Biochemist: The target is a thymidylate kinase-like domain-containing protein from the Parcubacteria group.

Target sequence: MPKNQKGKFIVLYGANNLGKSTQAKLLVEKLIISFGKNAEYLKYAVYNLDPSGPLITEYLKQKNPRHFTPLEFQMLQVLNRTQNQPILLEKLDKGAWIVAEDYTGSGIAWGMTEGIDKNLLYTLNSHLQKEDLGILFQGEPFPENLDKNNIHETNLAVLQKVNQSFAEIAQDFGWHIINANQSIEEVHQQILDIIKRKITIIE

Starting minibinder: MKEKVEEVKKAFRRFLKNFAKDAKKGEFSEKEKEELKKLVSKVYPEEEREELFEILTNLPPYVDPIAQLLTKIIELMNQ

This is the structural model for those sequences.
Amino acid sequence: MPKNQKGKFIVLYGANNLGKSTQAKLLVEKLIISFGKNAEYLKYAVYNLDPSGPLITEYLKQKNPRHFTPLEFQMLQVLNRTQNQPILLEKLDKGAWIVAEDYTGSGIAWGMTEGIDKNLLYTLNSHLQKEDLGILFQGEPFPENLDKNNIHETNLAVLQKVNQSFAEIAQDFGWHIINANQSIEEVHQQILDIIKRKITIIE
Amino acid sequence: MKEKVEEVKKAFRRFLKNFAKDAKKGEFSEKEKEELKKLVSKVYPEEEREELFEILTNLPPYVDPIAQLLTKIIELMNQ
Repeated sequence: MPKNQKGKFIVLYGANNLGKSTQAKLLVEKLIISFGKNAEYLKYAVYNLDPSGPLITEYLKQKNPRHFTPLEFQMLQVLNRTQNQPILLEKLDKGAWIVAEDYTGSGIAWGMTEGIDKNLLYTLNSHLQKEDLGILFQGEPFPENLDKNNIHETNLAVLQKVNQSFAEIAQDFGWHIINANQSIEEVHQQILDIIKRKITIIE
Repeated sequence: MKEKVEEVKKAFRRFLKNFAKDAKKGEFSEKEKEELKKLVSKVYPEEEREELFEILTNLPPYVDPIAQLLTKIIELMNQ
């Protein structure tokens, strides 16, 4: 009886519009229905977490009206993750599996893309809970899903840079890489195969 | 790295000022205030501390996240 067994923390990474949300929700459903887990979807940034969440939304959706520097924005993101950490840890300690869309790796990748030193970004995030499994989505974005008002979604050259940053830190974090340009079912099955190989899903 | 750490300290100070403009006022225990004062004293010179103490003591209950971020800044200073 694994009442006290910690849940698993799985994070899906990658540039926007590679199908991360769809895959995270499918994985949660599969974990619940097929494996009997208490599983939840989580999206970072946690936008409803006052006051960091609304400030992040302003930066991204309203073209940074407060004129935060990239470093100030990354500190805001670290604060948001840190504010949520007790909630995350409590759920994991109670055995919930958390499937997150984005996390520390996303902040590090975007920060590197903006010219912030990688070691500085790693240190600022080093107190945060490490995911048990990270999966990096790569491929061509699905153009119909781009949010034209989001500062991080509208510049192709910037998106190419952040993809390079993600690939670099994937080596450091030991993330698994998946080609996002497959059917929903094919990507989903590949995620399940990785989980079965790397995490004990049946105890 | 020293110049980048000074940039972080400057950014954190500016971040707190922007954060405080929108934050609801809160109450802190004497233990929380002492913890924050100790951390701020490790990062900033004496002439900057009074303003930072005022900002931090007026924030809602973000002591733990702010303290953790200050601890990371101290870690950077020691690298």

Structural biologist: All the structures and effects on binding here are computed, not measured.

Biochemist: The first candidate changes binder Phe15 to Ile and Pro65 to Val. What happens?

Structural biologist: Phe15 touches target Leu76 and Leu79, while Pro65 meets target Thr82 and Gln83. Together the replacements are predicted to boost binding greatly, and both are kept. The old contacts persist, with Ile15 adding target Glu72 and Met75, and Val65 adding Leu79. Branched side chains may fit this largely hydrophobic helix better.

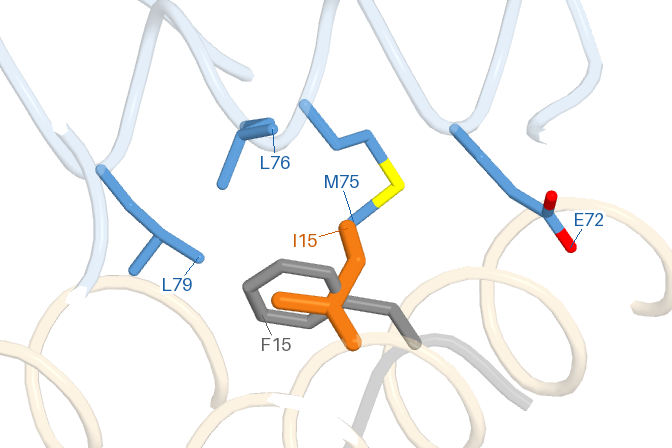
Binder Phe15 (gray) to Ile (orange), with target Glu72, Met75, Leu76 and Leu79 in blue. Dashes in these pictures mark polar contacts in a single prediction; the text goes by what most predictions agree on, which may be fewer bonds.

Biochemist: Building on that, what about binder Gln68 to Glu and Leu69 to Phe?

Structural biologist: Gln68 lies against target Thr82 and His127, and Leu69 against Val78 and Leu79. This pair is predicted to diminish binding and is dropped. Phe69 reaches additional target residues, Met75 and Leu124, but Glu68 loses Thr82, and binder Lys4 loses its salt bridge to target Asp117. The ring may shift how the binder sits, though the new charge could also matter.

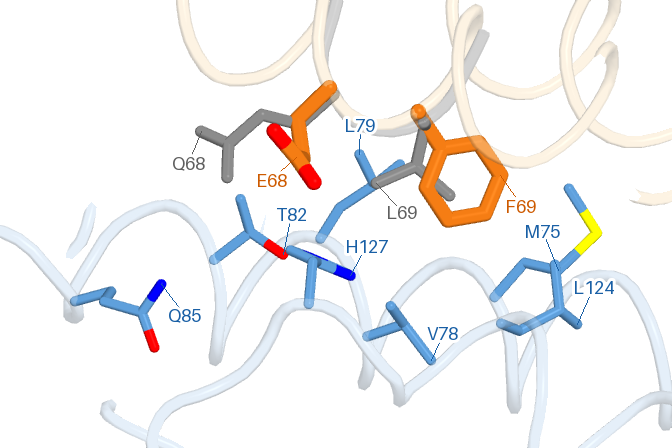
Binder Gln68 to Glu and Leu69 to Phe, near target Val78, Leu79, Thr82 and His127.

Biochemist: And binder Asn18 to Glu with Thr57 to Lys?

Structural biologist: Asn18 hydrogen-bonds to target Arg66 and touches Phe68; Thr57 has no steady partner on the target. The candidate is predicted to boost binding, making it the best design so far. Glu18 keeps Phe68 and forms a salt bridge with Arg66, while Lys57 makes no lasting contact. Charge pairing is a plausible cause, although neither replacement is tested alone.

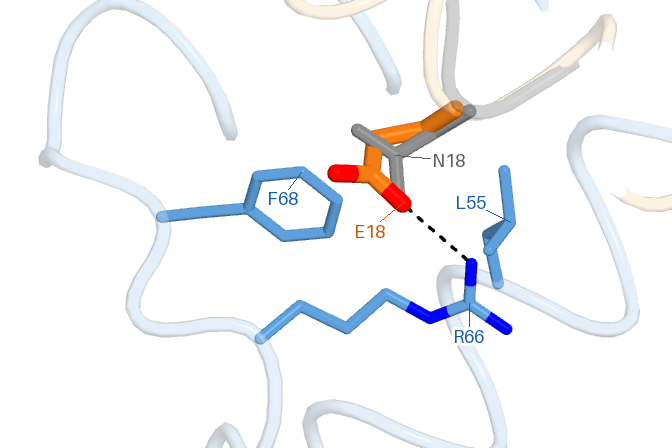
Binder Asn18 to Glu, beside target Leu55, Arg66 and Phe68.

Biochemist: How do binder Phe12 to Tyr and Glu75 to Arg fare?

Structural biologist: Phe12 rests on target Met75 and Leu79, and Glu75 only grazes target Thr123 and Ser126. They are predicted to diminish binding sharply, so neither replacement stays. Tyr12 has the same neighbours, and Arg75 finds no steady contact. Burying a hydroxyl among nonpolar side chains may be costly, but the charge reversal cannot be excluded.

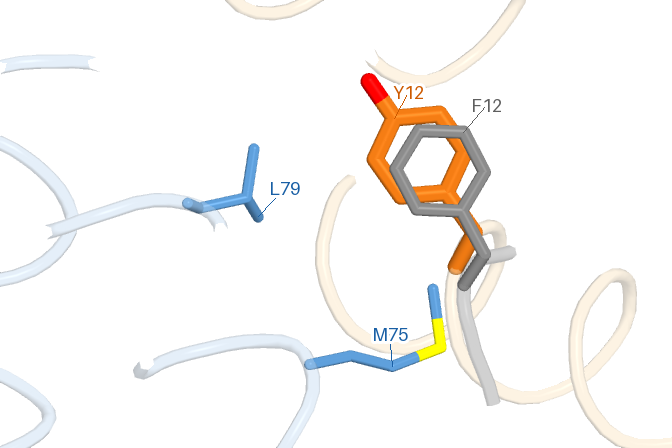
Binder Phe12 to Tyr, with target Met75 and Leu79.

Biochemist: What of binder Arg14 to Thr and Leu69 to Tyr?

Structural biologist: Arg14 forms a salt bridge with target Glu72, hydrogen-bonds to the Arg66 backbone and touches Phe68. Leu69 contacts target Val78, Leu79 and Thr82. The combination is predicted to diminish binding greatly and is discarded. Thr14 retains only Glu72, through a hydrogen bond, and Tyr69 trades Thr82 for Met75. Losing arginine's reach and charge probably hurts, and the bulky ring may too.

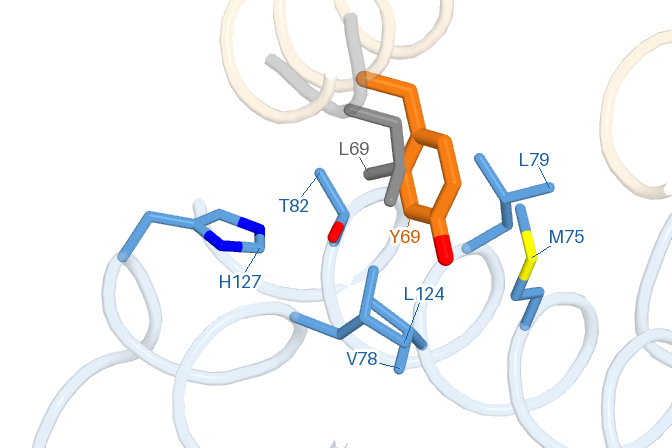
Binder Leu69 to Tyr, near target Met75, Val78, Leu79 and Thr82.

Biochemist: What does binder Lys4 to Glu do alone?

Structural biologist: Lys4 makes the salt bridge to target Asp117. Predicted binding is about unchanged, and lysine stays. Glu4 puts two negative charges close together, so this pairing seems to matter little, perhaps because water screens it.

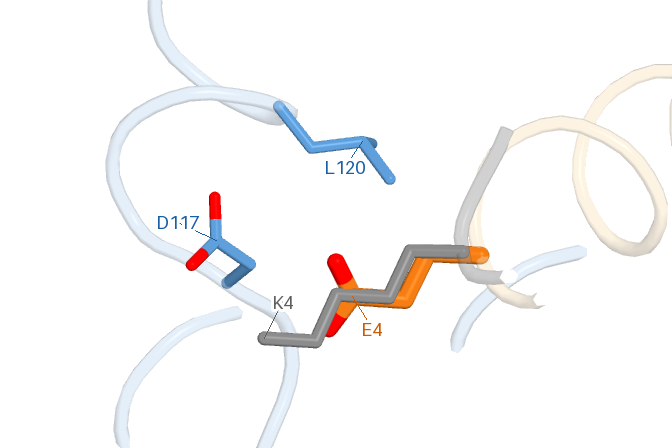
Binder Lys4 to Glu, with target Asp117 and Leu120.

Biochemist: Suppose the binder takes Val8 to Leu and Gln79 to Asp?

Structural biologist: Val8 sits against target Leu71, Met75 and Leu120, while Gln79 hydrogen-bonds to target Asn119 and Thr123. Binding is expected to hold steady, and neither is adopted. Leu8 adds target Leu124, whereas Asp79 loses the hydrogen bonds. The effects may cancel, or both may be small.

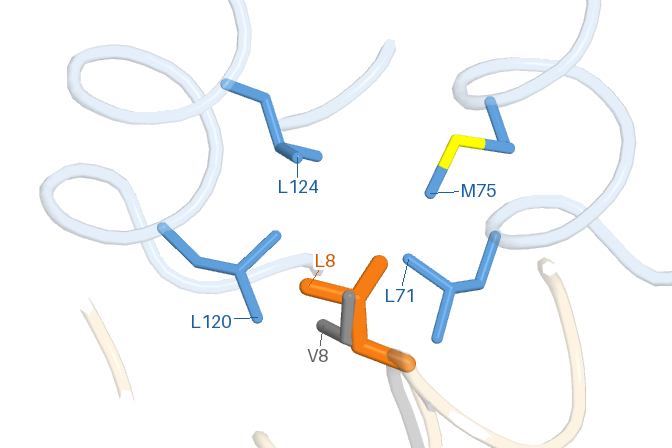
Binder Val8 to Leu, among target Leu71, Met75, Leu120 and Leu124.

Biochemist: And binder Val5 to Gln with Ala11 to Lys?

Structural biologist: Val5 has no consistent contact; Ala11 touches target Leu71 and Glu72. These replacements are predicted to diminish binding and are set aside. Gln5 remains unengaged. Lys11 adds target Thr69 and Met75, but binder Ile15 loses target Leu76 and Leu79, suggesting that a long side chain props the helices apart.

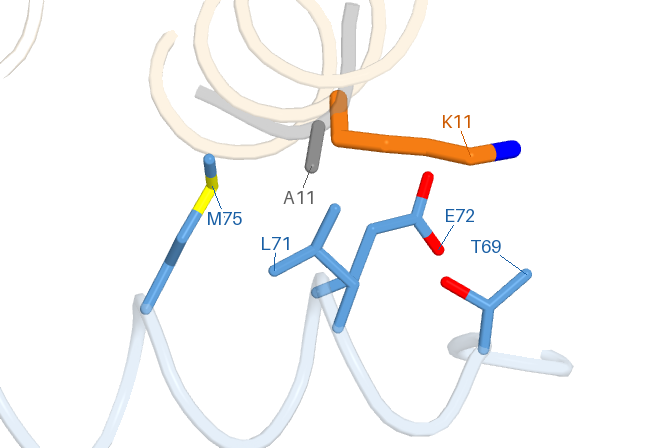
Binder Ala11 to Lys, with target Thr69, Leu71, Glu72 and Met75.

Biochemist: What follows from binder Phe19 to Trp and Lys72 to Arg?

Structural biologist: Phe19 contacts target Pro51, Ser52, Leu55, Leu76 and Leu79. Lys72 lies along target Leu124 and His127 and hydrogen-bonds to Ser126. The prediction shows little change in binding, so the best design so far stands. Arg72 preserves those interactions, and Trp19 exchanges target Leu55 and Leu76 for Gln83. Both sites seem to tolerate similar chemistry.

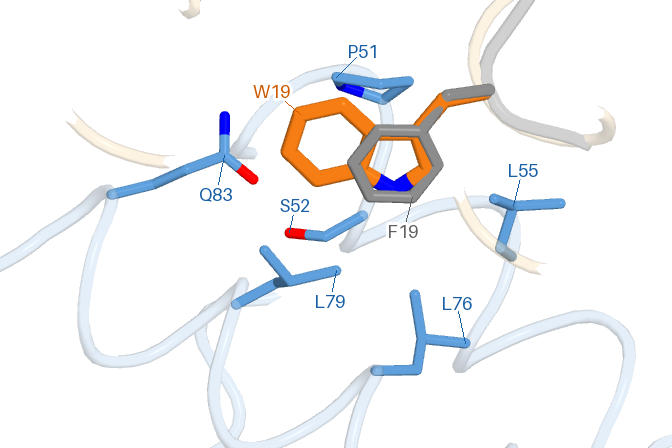
Binder Phe19 to Trp, near target Pro51, Ser52, Leu55, Leu76, Leu79 and Gln83.

Biochemist: How about binder Pro60 to Gly?

Structural biologist: Pro60 is in a loop, with no steady target contact. Glycine is predicted to boost binding and is carried forward. It makes no steady contact either. Binder Ala23 gains target Pro51, while binder Phe19 loses target Leu55 and Leu76, and binder Tyr62 loses target Asp50. These contacts do not explain the gain; a more flexible loop might let the helices settle differently.

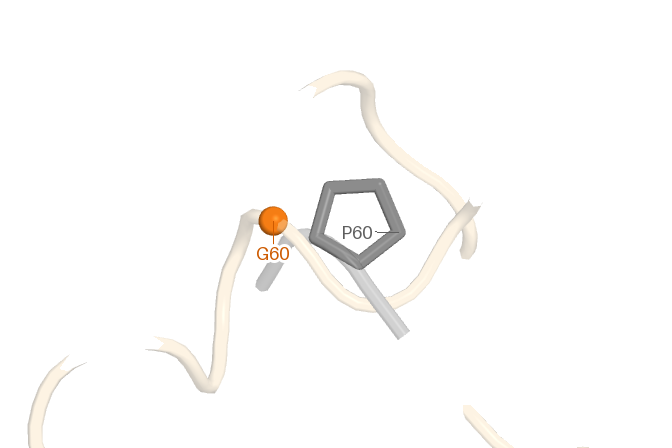
Binder Pro60 to Gly, with no target residue close enough to show.

Biochemist: What about binder Ala11 to Ser?

Structural biologist: Ala11 still meets target Leu71 and Glu72. Modelled binding stays much the same, and alanine remains. Serine keeps both contacts, presumably because it is small enough to fit.

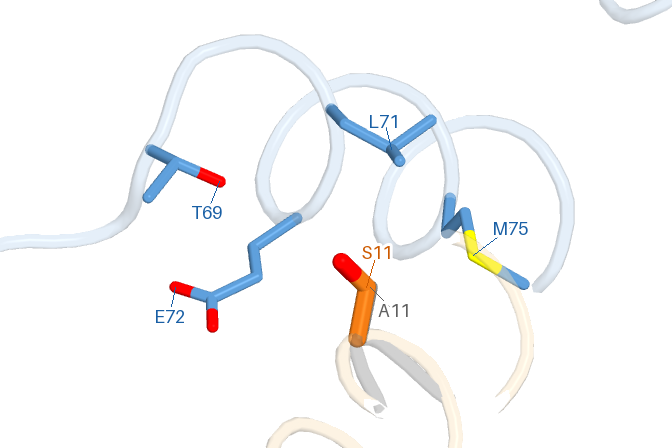
Binder Ala11 to Ser, with target Thr69, Leu71, Glu72 and Met75.

Biochemist: And binder Ala11 to Leu with Arg14 to Met?

Structural biologist: Ala11 has those same partners, and Arg14 engages target Arg66, Phe68 and Glu72. This candidate is predicted to diminish binding severely and is dropped. Leu11 contacts target Phe68, Glu72 and Met75, Met14 has no stable contact, and binder Lys4's salt bridge disappears. Crowding and the loss of arginine's polar interactions could both contribute.

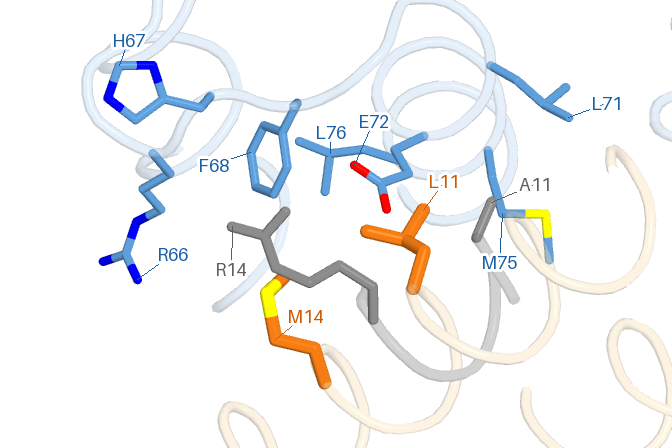
Binder Ala11 to Leu and Arg14 to Met, near target Arg66, Phe68, Leu71, Glu72 and Met75.

Biochemist: How does binder Val65 to Ser compare?

Structural biologist: Val65 touches target Leu79, Thr82 and Gln83. No real change in binding is predicted, so valine stays. Ser65 keeps only Thr82, while binder Phe19 regains target Leu55 and Leu76. That may compensate, or valine's contacts may contribute little.

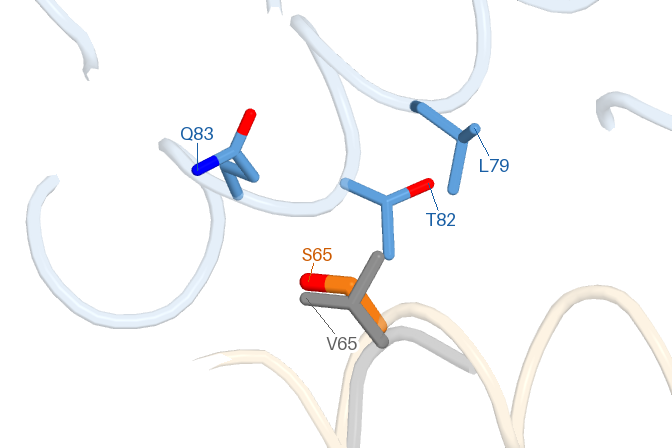
Binder Val65 to Ser, beside target Leu79, Thr82 and Gln83.

Biochemist: And binder Ile15 to Leu?

Structural biologist: Ile15 nestles among target Phe68, Glu72, Leu76 and Leu79. Computed binding is essentially level, and isoleucine is retained. Leu15 keeps these partners and adds Met75, so either aliphatic shape appears to suit.

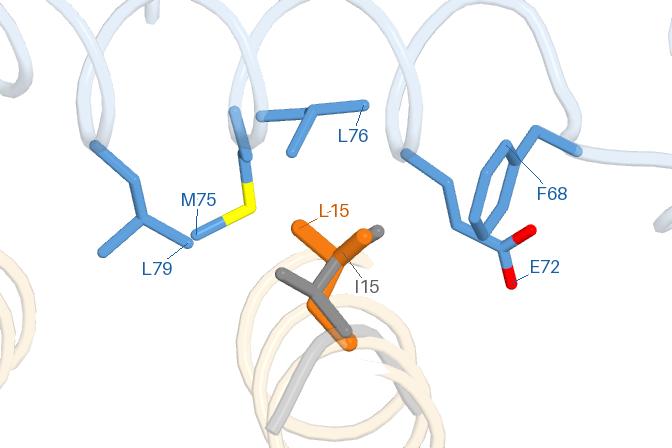
Binder Ile15 to Leu, among target Phe68, Glu72, Met75, Leu76 and Leu79.

Biochemist: What happens with binder Phe12 to Leu?

Structural biologist: Phe12 rests on target Met75 and Leu79. Predicted binding hardly moves, and phenylalanine stays. Leu12 touches only Met75, suggesting that a nonpolar side chain suffices without a ring.

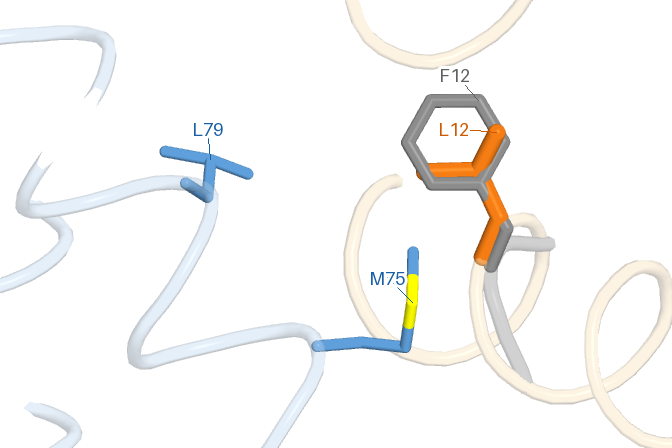
Binder Phe12 to Leu, with target Met75 and Leu79.

Biochemist: And binder Glu18 to His with Leu69 to Gln?

Structural biologist: Glu18 pairs with target Arg66 and touches Phe68; Leu69 meets target Val78, Leu79 and Thr82. Binding is predicted to be similar, and neither replacement is kept. His18 hydrogen-bonds to Arg66 and retains Phe68, while Gln69 contacts target Met75 and Leu79. The salt bridge thus seems dispensable here, and flexible glutamine may fit where rings do not.

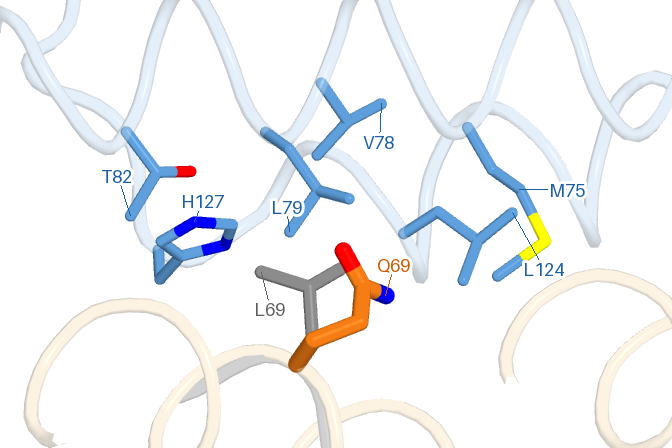
Binder Leu69 to Gln, near target Met75, Val78, Leu79 and Thr82.

Biochemist: Which design is best overall?

Structural biologist: The one carrying Phe15 to Ile, Asn18 to Glu, Thr57 to Lys, Pro60 to Gly and Pro65 to Val. Together these are predicted to boost binding greatly over the start.

Its sequence: MKEKVEEVKKAFRRILKEFAKDAKKGEFSEKEKEELKKLVSKVYPEEEREELFEILKNLGPYVDVIAQLLTKIIELMNQ

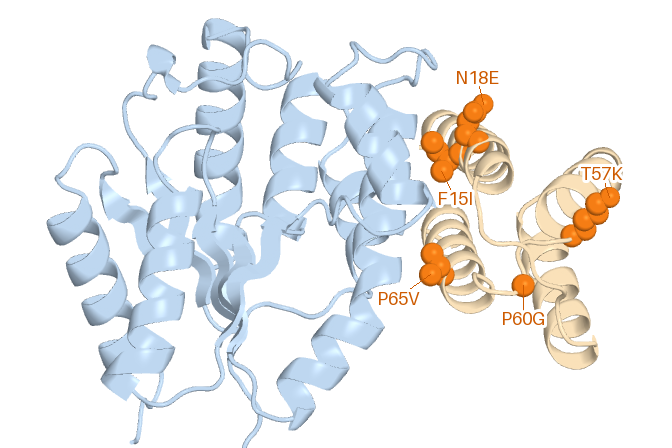
The final complex, with the target pale blue, the binder pale orange and the changed side chains as orange spheres.

Biochemist: So what does this target want from a binder?

Structural biologist: The predictions favor nonpolar side chains over target Leu71, Met75, Leu76 and Leu79: Val or Leu at binder position 8, Phe or Leu at 12, and Ile or Leu at 15, with an aromatic at 19 near target Pro51. They also favor a small residue at 11, arginine at 14 facing target Glu72, a polar partner for target Arg66 at 18, and glycine in the loop at 60. Binder Leu69, Lys72 and Leu76 extend the interface toward target Val78 and Leu124, while binder positions 4 and 65 appear tolerant.

They argue against bulk at binder position 11, tyrosine at 12, losing Arg14, and aromatic rings at 69, though each warning comes from paired replacements. Reaching more target residues with one side chain is no assurance of better predicted binding, especially when contacts elsewhere are lost.